Q: The target is bacterial holo-[acyl-carrier-protein] synthase: MAIYGVGIDLIRVERIRELFNKSPEKAMKRLFTGQECDYCLKKRDPAPCFAMRFSAKEAFAKALGTGIGKDVGWKDVEVVPDNLGKPEIRLSKKLREYCLQHGIISWHLSLTDDGEYGAALVVLEKREEKD

The starting design is a 91-residue minibinder: MSEEEKREKILKEIKEFIENGMFYRVLAYRDDDDPLGKIAWRMIDISEEYYDDDMTEEEFLEKLSEEQRELFLEFIEEYEEFEEELRKRNR

The two are predicted to dock like this:
Amino acid sequence: MAIYGVGIDLIRVERIRELFNKSPEKAMKRLFTGQECDYCLKKRDPAPCFAMRFSAKEAFAKALGTGIGKDVGWKDVEVVPDNLGKPEIRLSKKLREYCLQHGIISWHLSLTDDGEYGAALVVLEKREEKD
Amino acid sequence: MSEEEKREKILKEIKEFIENGMFYRVLAYRDDDDPLGKIAWRMIDISEEYYDDDMTEEEFLEKLSEEQRELFLEFIEEYEEFEEELRKRNR
């Protein structure tokens, strides 16, 4: 398999906590899906959970080469647990079609935090050319 | 295109920036004492006071003072460089 791109992002959890302290309802509405909010708000301290999801969205956009805004919106990249609780990226229909049109067939995610920083790594795989 | 037409065209992006959380994006990476971060916080305060999701951008802009409109124009001018910095590397 070939690599289309790789993205990594590191963010201070405190930055996310400050956003939510000052603008909790609108920040959540603008940056995260309902499912992401439902998941993170069950945590005793939701800020690391949100920070890693914020970082995942940024890392995806970096791996794609576009950045957040033009072709990748915050809610186009959703982090959800799989059946085993492993975080995975789920794309909106629009973004998934964009990726397939550019030969991107798989996306992989890893998240970590130490309470002070959250980080996300995204790897995009592309279709191998047969010629 | 006149200067006023160019200015009005840029101002029409304000609704998209609010709804897509772009002011919050800046604050995830810039400290409160950073000039762009300060503008982002002020724009968030303005949005929380006057903006409603069912407003048109024209209706929202009519609620703003000229100083508040100029603040958004200043934000847009600096945002392109910020976005380019994020693409090159997180520092």

Where do they meet?

A: Binder helix 2 lies across the target's nonpolar Leu19, Leu31, Phe54, Ile68 and Trp74, with charged target residues such as Arg15, Arg30 and Glu58 alongside. All structures and effects on binding here are computed rather than measured, reflecting how a structure prediction model judges the interface. Each step mutates the parent sequence, meaning the best binder so far.

Q: Does Arg25Ala/Trp41Phe/Ser47Pro make this a better binder?

A: No, it is predicted to be far worse, with no reliable placement on the target. In the parent sequence, Arg25 forms a salt bridge with target Glu58, and Trp41 rests on target Leu19 and Lys22. Both shrink, and proline may also disrupt binder helix 3, so the cause is unresolved.

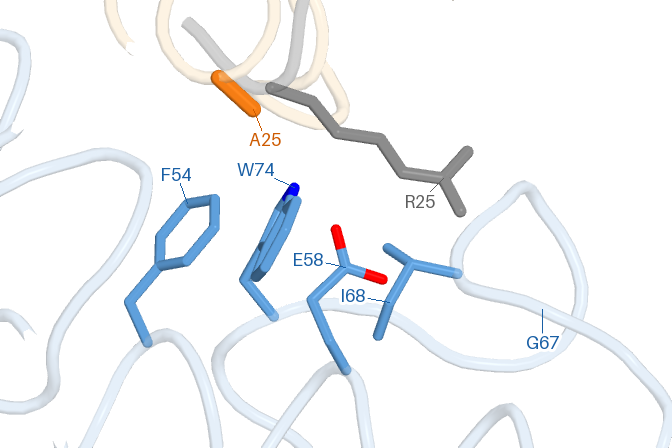
Arg25Ala near target Glu58, Ile68 and Trp74, with the old side chain gray, the new one orange and target residues blue. Each close-up shows one of several predicted models, with close polar atoms joined by dashes; only those that persist from model to model count as bonds in the text.

Q: Would it bind better or worse after Arg25Met/Glu83Arg/Arg89Leu?

A: Neither, binding is expected to be similar. Met25 gives up the salt bridge but still lies against target Ile68 and Trp74, hinting that the charge is dispensable. In binder helix 5, Arg83 only grazes the target and Leu89 makes no lasting contact.

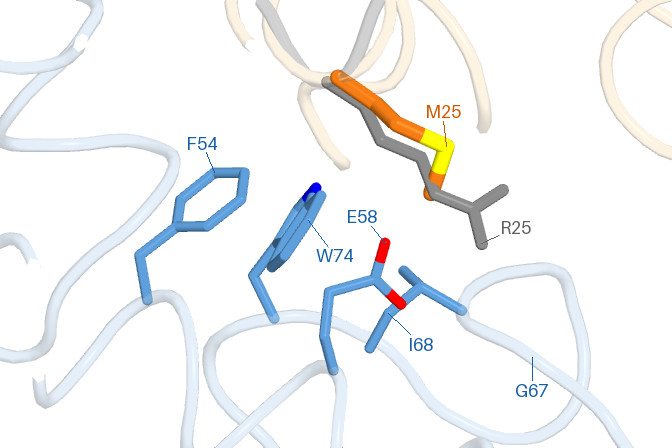
Arg25Met beside target Glu58, Ile68 and Trp74.

Q: Should Leu27Tyr/Asp32Lys/Ile44Tyr/Asp53Trp be considered a downgrade from the parent sequence?

A: Yes, a predicted downgrade, and its pose is uncertain. It removes the salt bridges from binder Asp32 to target Arg15 and from binder Asp53 to target Lys29 and Arg30. Losing these loop acids could matter, but so could the added aromatic bulk.

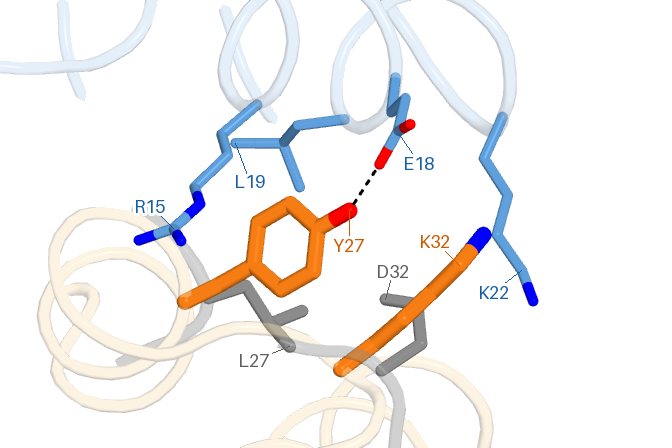
Leu27Tyr/Asp32Lys with target Arg15, Glu18, Leu19 and Lys22.

Q: Does Glu13Lys improve the binder?

A: No, it is predicted to be no different. Neither side chain at this helix 1 position engages the target, which probably explains why reversing the charge is tolerated.

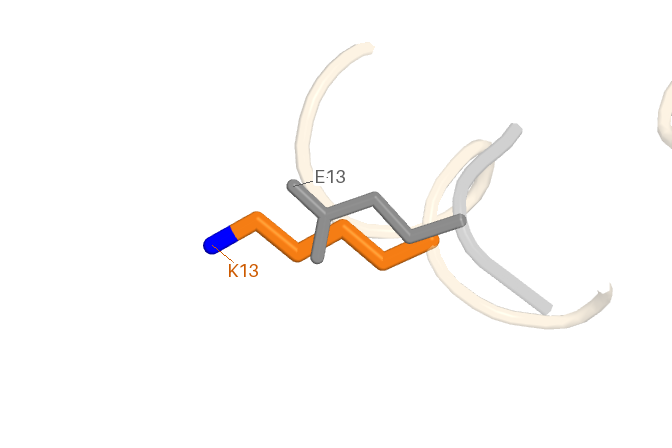
Glu13Lys, with no target residue near enough to draw.

Q: Would binding be better or worse after Glu48Arg?

A: Neither, according to the model. Glu48, in helix 3, hydrogen-bonds to target Ser23 and leans on target Lys26. Arginine bonds to the backbone of target Lys22 instead, apparently an even trade.

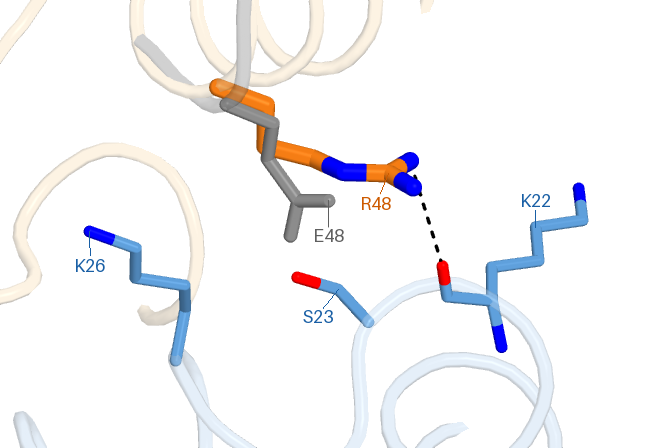
Glu48Arg near target Lys22, Ser23 and Lys26.

Q: Is Arg25Leu a downgrade?

A: No, it is modelled as a lateral move. Leucine stays against target Trp74 but loses the salt bridge to target Glu58 and the hydrogen bond to the backbone of target Ile68. Since this mutation comes alone, it suggests that those polar contacts add little net benefit.

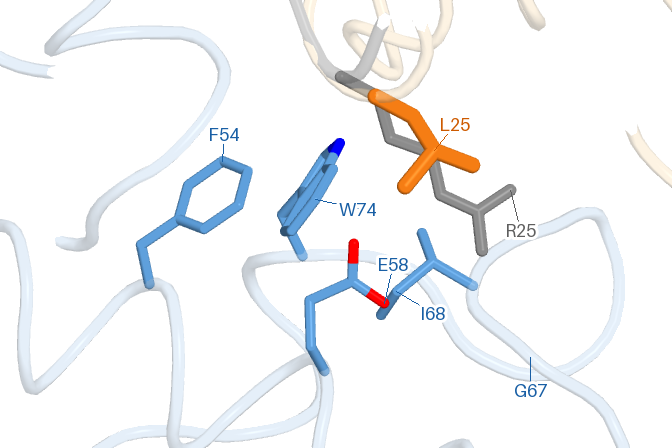
Arg25Leu with target Glu58, Ile68 and Trp74.

Q: Does Glu19Gln/Arg25Val/Tyr29Leu/Asp31Glu make a better binder?

A: No, predicted binding is about the same. Val25 and Leu29 only brush the target, and Glu31 drops the salt bridge to target Arg12. New packing of binder Met22 on target Gly69 and binder Leu27 on target Arg15 may compensate.

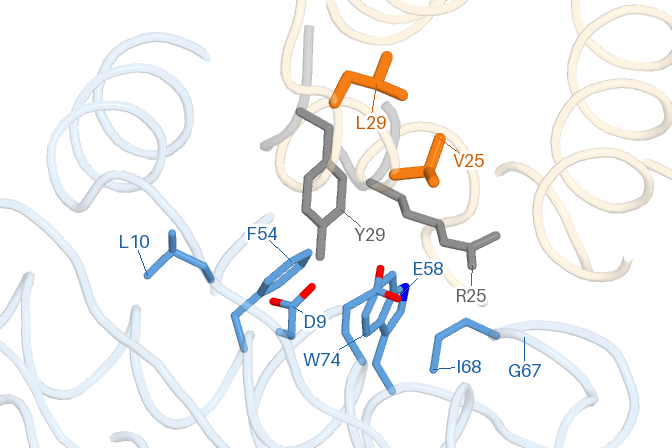
Arg25Val/Tyr29Leu near target Asp9, Phe54, Glu58 and Trp74.

Q: Would Tyr29Asn bind better or worse?

A: Neither, it is expected to be similar. The helix 2 tyrosine sits against target Asp9, Phe54 and Glu58, whereas Asn29 makes a backbone hydrogen bond to target Arg15. Binder Asp31 also pairs with that arginine, perhaps offsetting the missing ring.

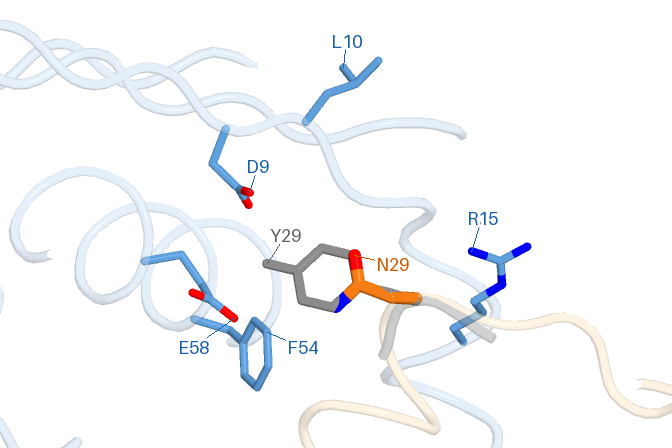
Tyr29Asn among target Asp9, Arg15, Phe54 and Glu58.

Q: Should Tyr29Pro/Arg30Tyr/Glu48Leu count as a downgrade?

A: Yes, a computed downgrade, with the binder sitting differently. Leu48 settles against target Lys26 and Ala27, but Pro29 loses the tyrosine's contacts, and the binder's backbone at position 30 no longer bonds to target Arg15. Proline may distort the end of helix 2, though its effect is not isolated.

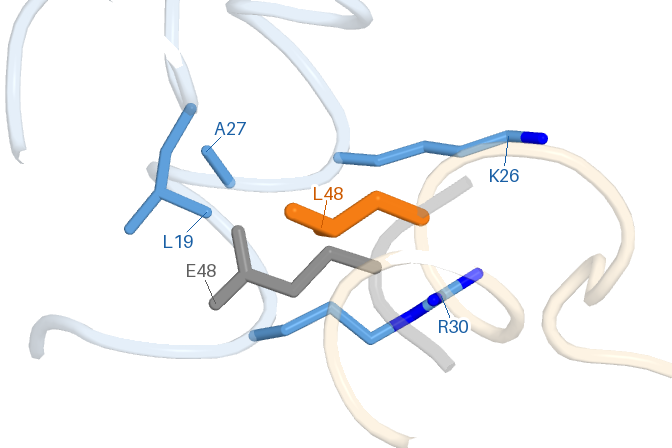
Glu48Leu near target Lys26 and Ala27, with the old binder laid onto the new pose.

Q: Does Glu19Gly/Tyr24Arg/Arg25Asp/Asp53Gln improve binding?

A: No, the prediction is far worse and offers no trustworthy pose. Binder Tyr24 normally nestles among target Leu19, Ala27, Arg30 and Leu31. Arginine would bring charge into that largely nonpolar patch, while Asp25 would face target Glu58, another acid. Either could hurt, as could the accompanying mutations.

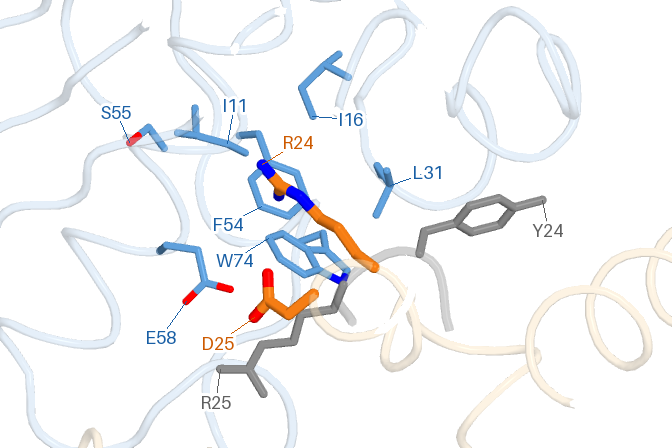
Tyr24Arg/Arg25Asp laid onto the earlier design's pose, near target Leu31, Phe54, Glu58 and Trp74.

Q: Would the binder do better or worse with Tyr29His?

A: Neither, its modelled binding is similar. Histidine exchanges the tyrosine's packing and hydrogen bond to target Asp9 for a hydrogen bond to target Glu58. This position seems to accept quite varied side chains.

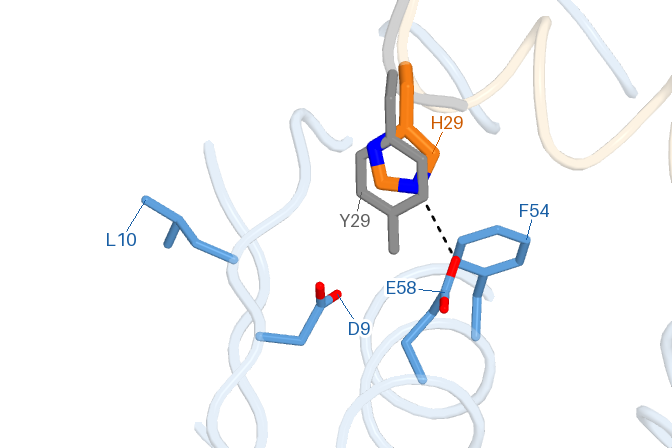
Tyr29His beside target Asp9, Phe54 and Glu58.

Q: Is Glu83Met a downgrade from the parent sequence?

A: No, essentially a lateral move in the prediction. Glu83 only skims target Ile68 and methionine finds no stable partner, so little seems to be at stake here.

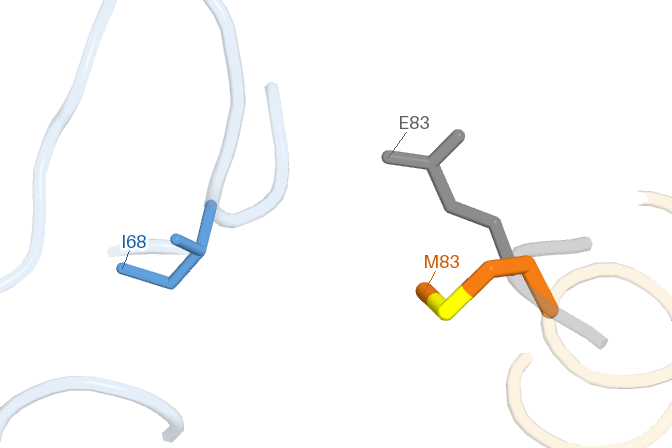
Glu83Met near target Ile68.

Q: Does Arg25Lys/Arg30Trp/Asp32Ser/Asn90His make it a better binder?

A: No, no real difference is predicted. Lys25 keeps contact with target Trp74, and His90 meets target Lys62, but positions 25 and 32 lose their salt bridges. Trp30 retains the hydrogen bond to target Arg15, which comes from the binder's backbone and so can survive a new side chain.

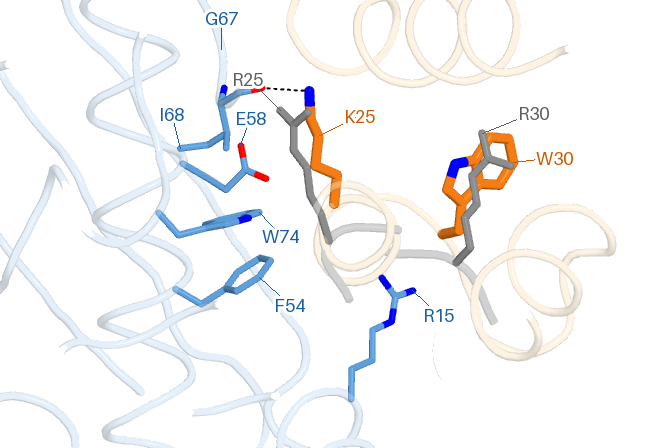
Arg25Lys/Arg30Trp with target Arg15, Glu58 and Trp74.

Q: Would it bind better or worse after Ile39Leu?

A: Better, by prediction, and this becomes the parent sequence. Neither residue at this helix 3 position holds a target contact. Elsewhere, binder Glu16 and Asn20 gain hydrogen bonds to the backbones of target Lys70 and Trp74, respectively, while binder Asp31 loses its salt bridge. Leucine may adjust the binder's internal packing, but the contacts give no direct explanation.

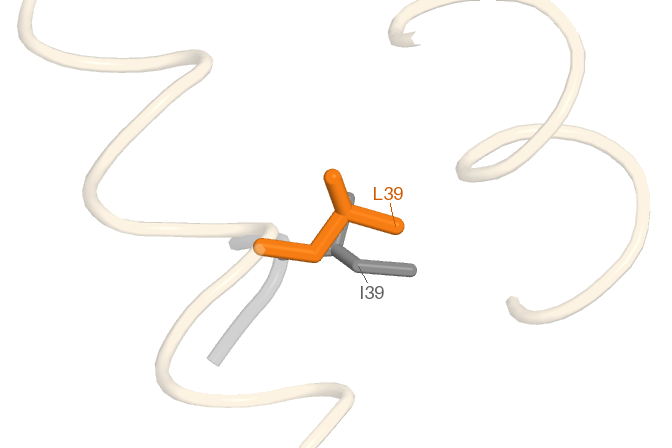
Ile39Leu, with no target residue within drawing range.

Q: Should Gly21Tyr be considered a downgrade from that new parent sequence?

A: Yes, a large predicted one. Gly21, in the loop before helix 2, lightly touches target Arg30, Leu31 and Trp74. Tyrosine presses on target Arg30 and Trp74, but hydrogen bonds vanish from binder Asn20 to the target Trp74 backbone and from binder Tyr29 to target Glu58. The loop probably needs glycine's small size or flexibility to sit properly.

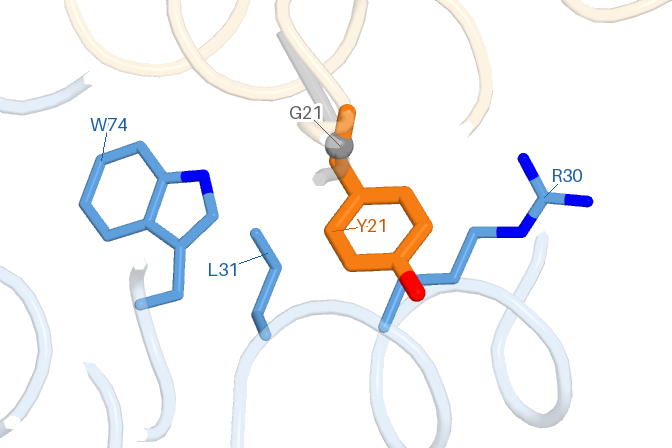
Gly21Tyr beside target Arg30, Leu31 and Trp74.

Q: Does Gly21Glu/Tyr24Phe/Tyr51Thr give a better binder?

A: No, a far worse one in the model. Phe24 preserves the tyrosine's packing, Thr51 gives up only a glancing contact, and Glu21 even forms a salt bridge with target Arg30. However, the backbone of binder Ile18 loses its hydrogen bond to that arginine. Replacing glycine is again the suspect, though it is not isolated here.

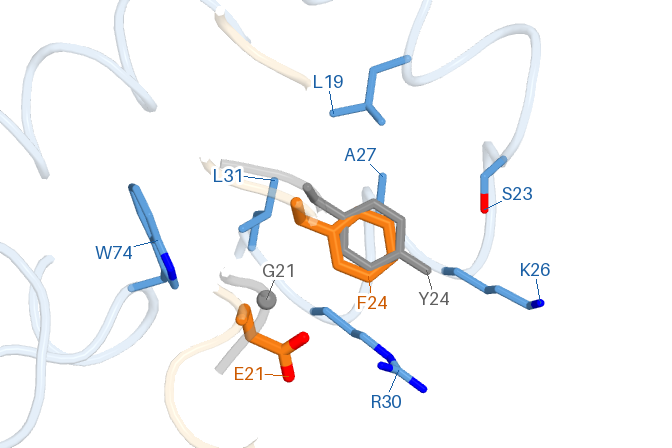
Gly21Glu/Tyr24Phe among target Leu19, Ala27, Arg30, Leu31 and Trp74.

Q: Would binding be better or worse after Trp41Ile/Ile44Val/Ser47Thr/Asn90Ser?

A: Better, the model predicts, and all four mutations join the parent sequence. Ser90, in helix 5, hydrogen-bonds to target Lys62, which asparagine hardly reaches. Ile41 sheds most of the tryptophan's contact with target Leu19, Lys22 and Ser23, while Val44 and Thr47 stay off the interface. The new bond or a better-fitting helix 3 could be responsible, and no single mutation can take the credit.

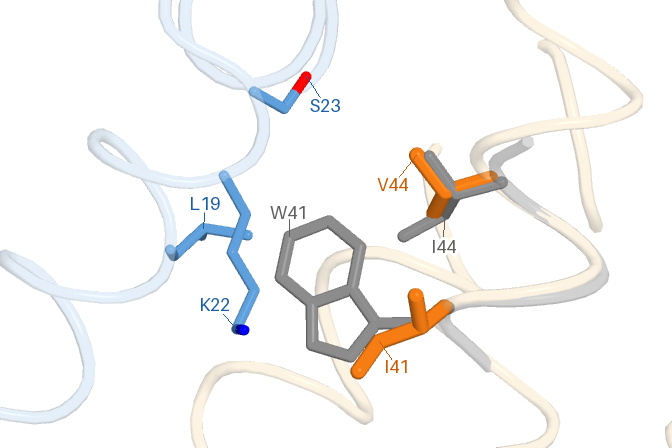
Trp41Ile/Ile44Val near target Leu19, Lys22 and Ser23.

Q: Is Leu11Lys/Asp31Ser/Glu62Asp a downgrade?

A: No, a predicted upgrade, and it is carried forward. Lys11 in helix 1 and Asp62 in helix 4 have no persistent target contact, and Ser31, like the aspartate, just grazes target Arg15. Binder Ile18 and Asn20 recover hydrogen bonds to target Arg30 and Trp74, respectively. The benefit may be indirect, since the mutated residues' own contacts don't explain it.

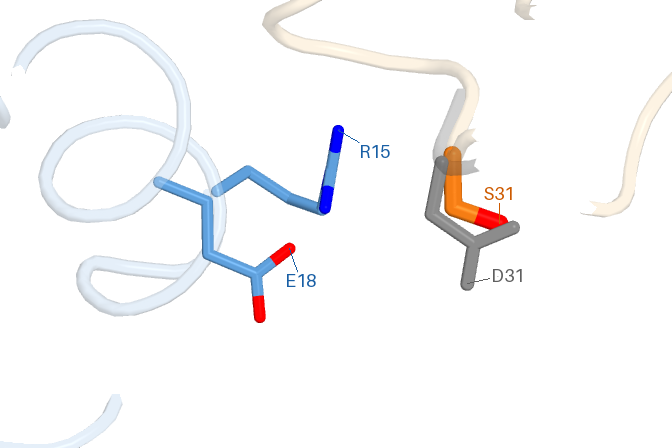
Asp31Ser beside target Arg15 and Glu18.

Q: Which design is best overall?

A: The one carrying Leu11Lys/Asp31Ser/Ile39Leu/Trp41Ile/Ile44Val/Ser47Thr/Glu62Asp/Asn90Ser. It has a confidently modelled interface and is predicted to bind far better than the start. Its sequence is: MSEEEKREKIKKEIKEFIENGMFYRVLAYRSDDDPLGKLAIRMVDITEEYYDDDMTEEEFLDKLSEEQRELFLEFIEEYEEFEEELRKRSR

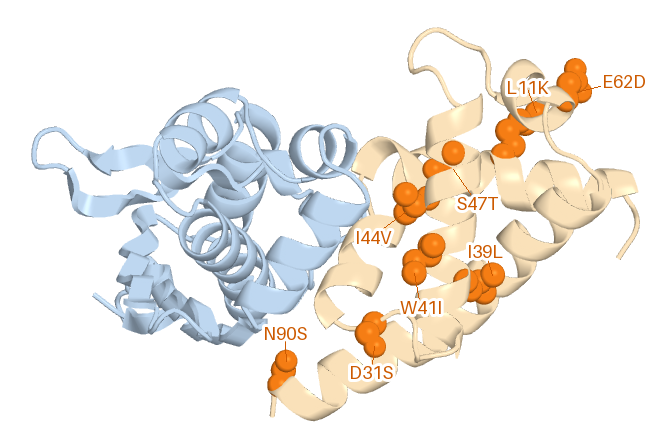
The final complex, with the target pale blue, the binder pale orange and side chains that differ from the start as orange spheres.

Q: What does this target want from a binder?

A: The predictions favor a closely seated helix 2 and a compact loop leading into it. That means glycine at binder position 21, with the Ile18 backbone bonding to target Arg30 and binder Asn20 bonding to target Gly69 and Trp74. In the best design, an aromatic ring at binder position 24 covers target Leu19, Ala27 and Leu31. The binder's nonpolar Met22, Leu27 and Ala28 meet target Ile68, Leu19 and Phe54, respectively, and its backbone at positions 27 and 30 holds target Arg15.

Around the edge, binder Asp45 and Asp53 pair with target Lys22 and Arg30, and binder Ser90 rests against target Lys62. Binder positions 25, 29 and 48 are more forgiving than their contacts suggest, accepting leucine at 25, histidine or asparagine at 29, and arginine at 48. The predictions also favor Leu39, away from the interface, along with the other retained mutations, which are supported only as groups.

They disfavor bulk at binder position 21, even when it adds contacts. Less certainly, because these mutations come in combinations, they argue against proline in helices 2 and 3, arginine at 24 with an acid at 25, and replacing Asp53.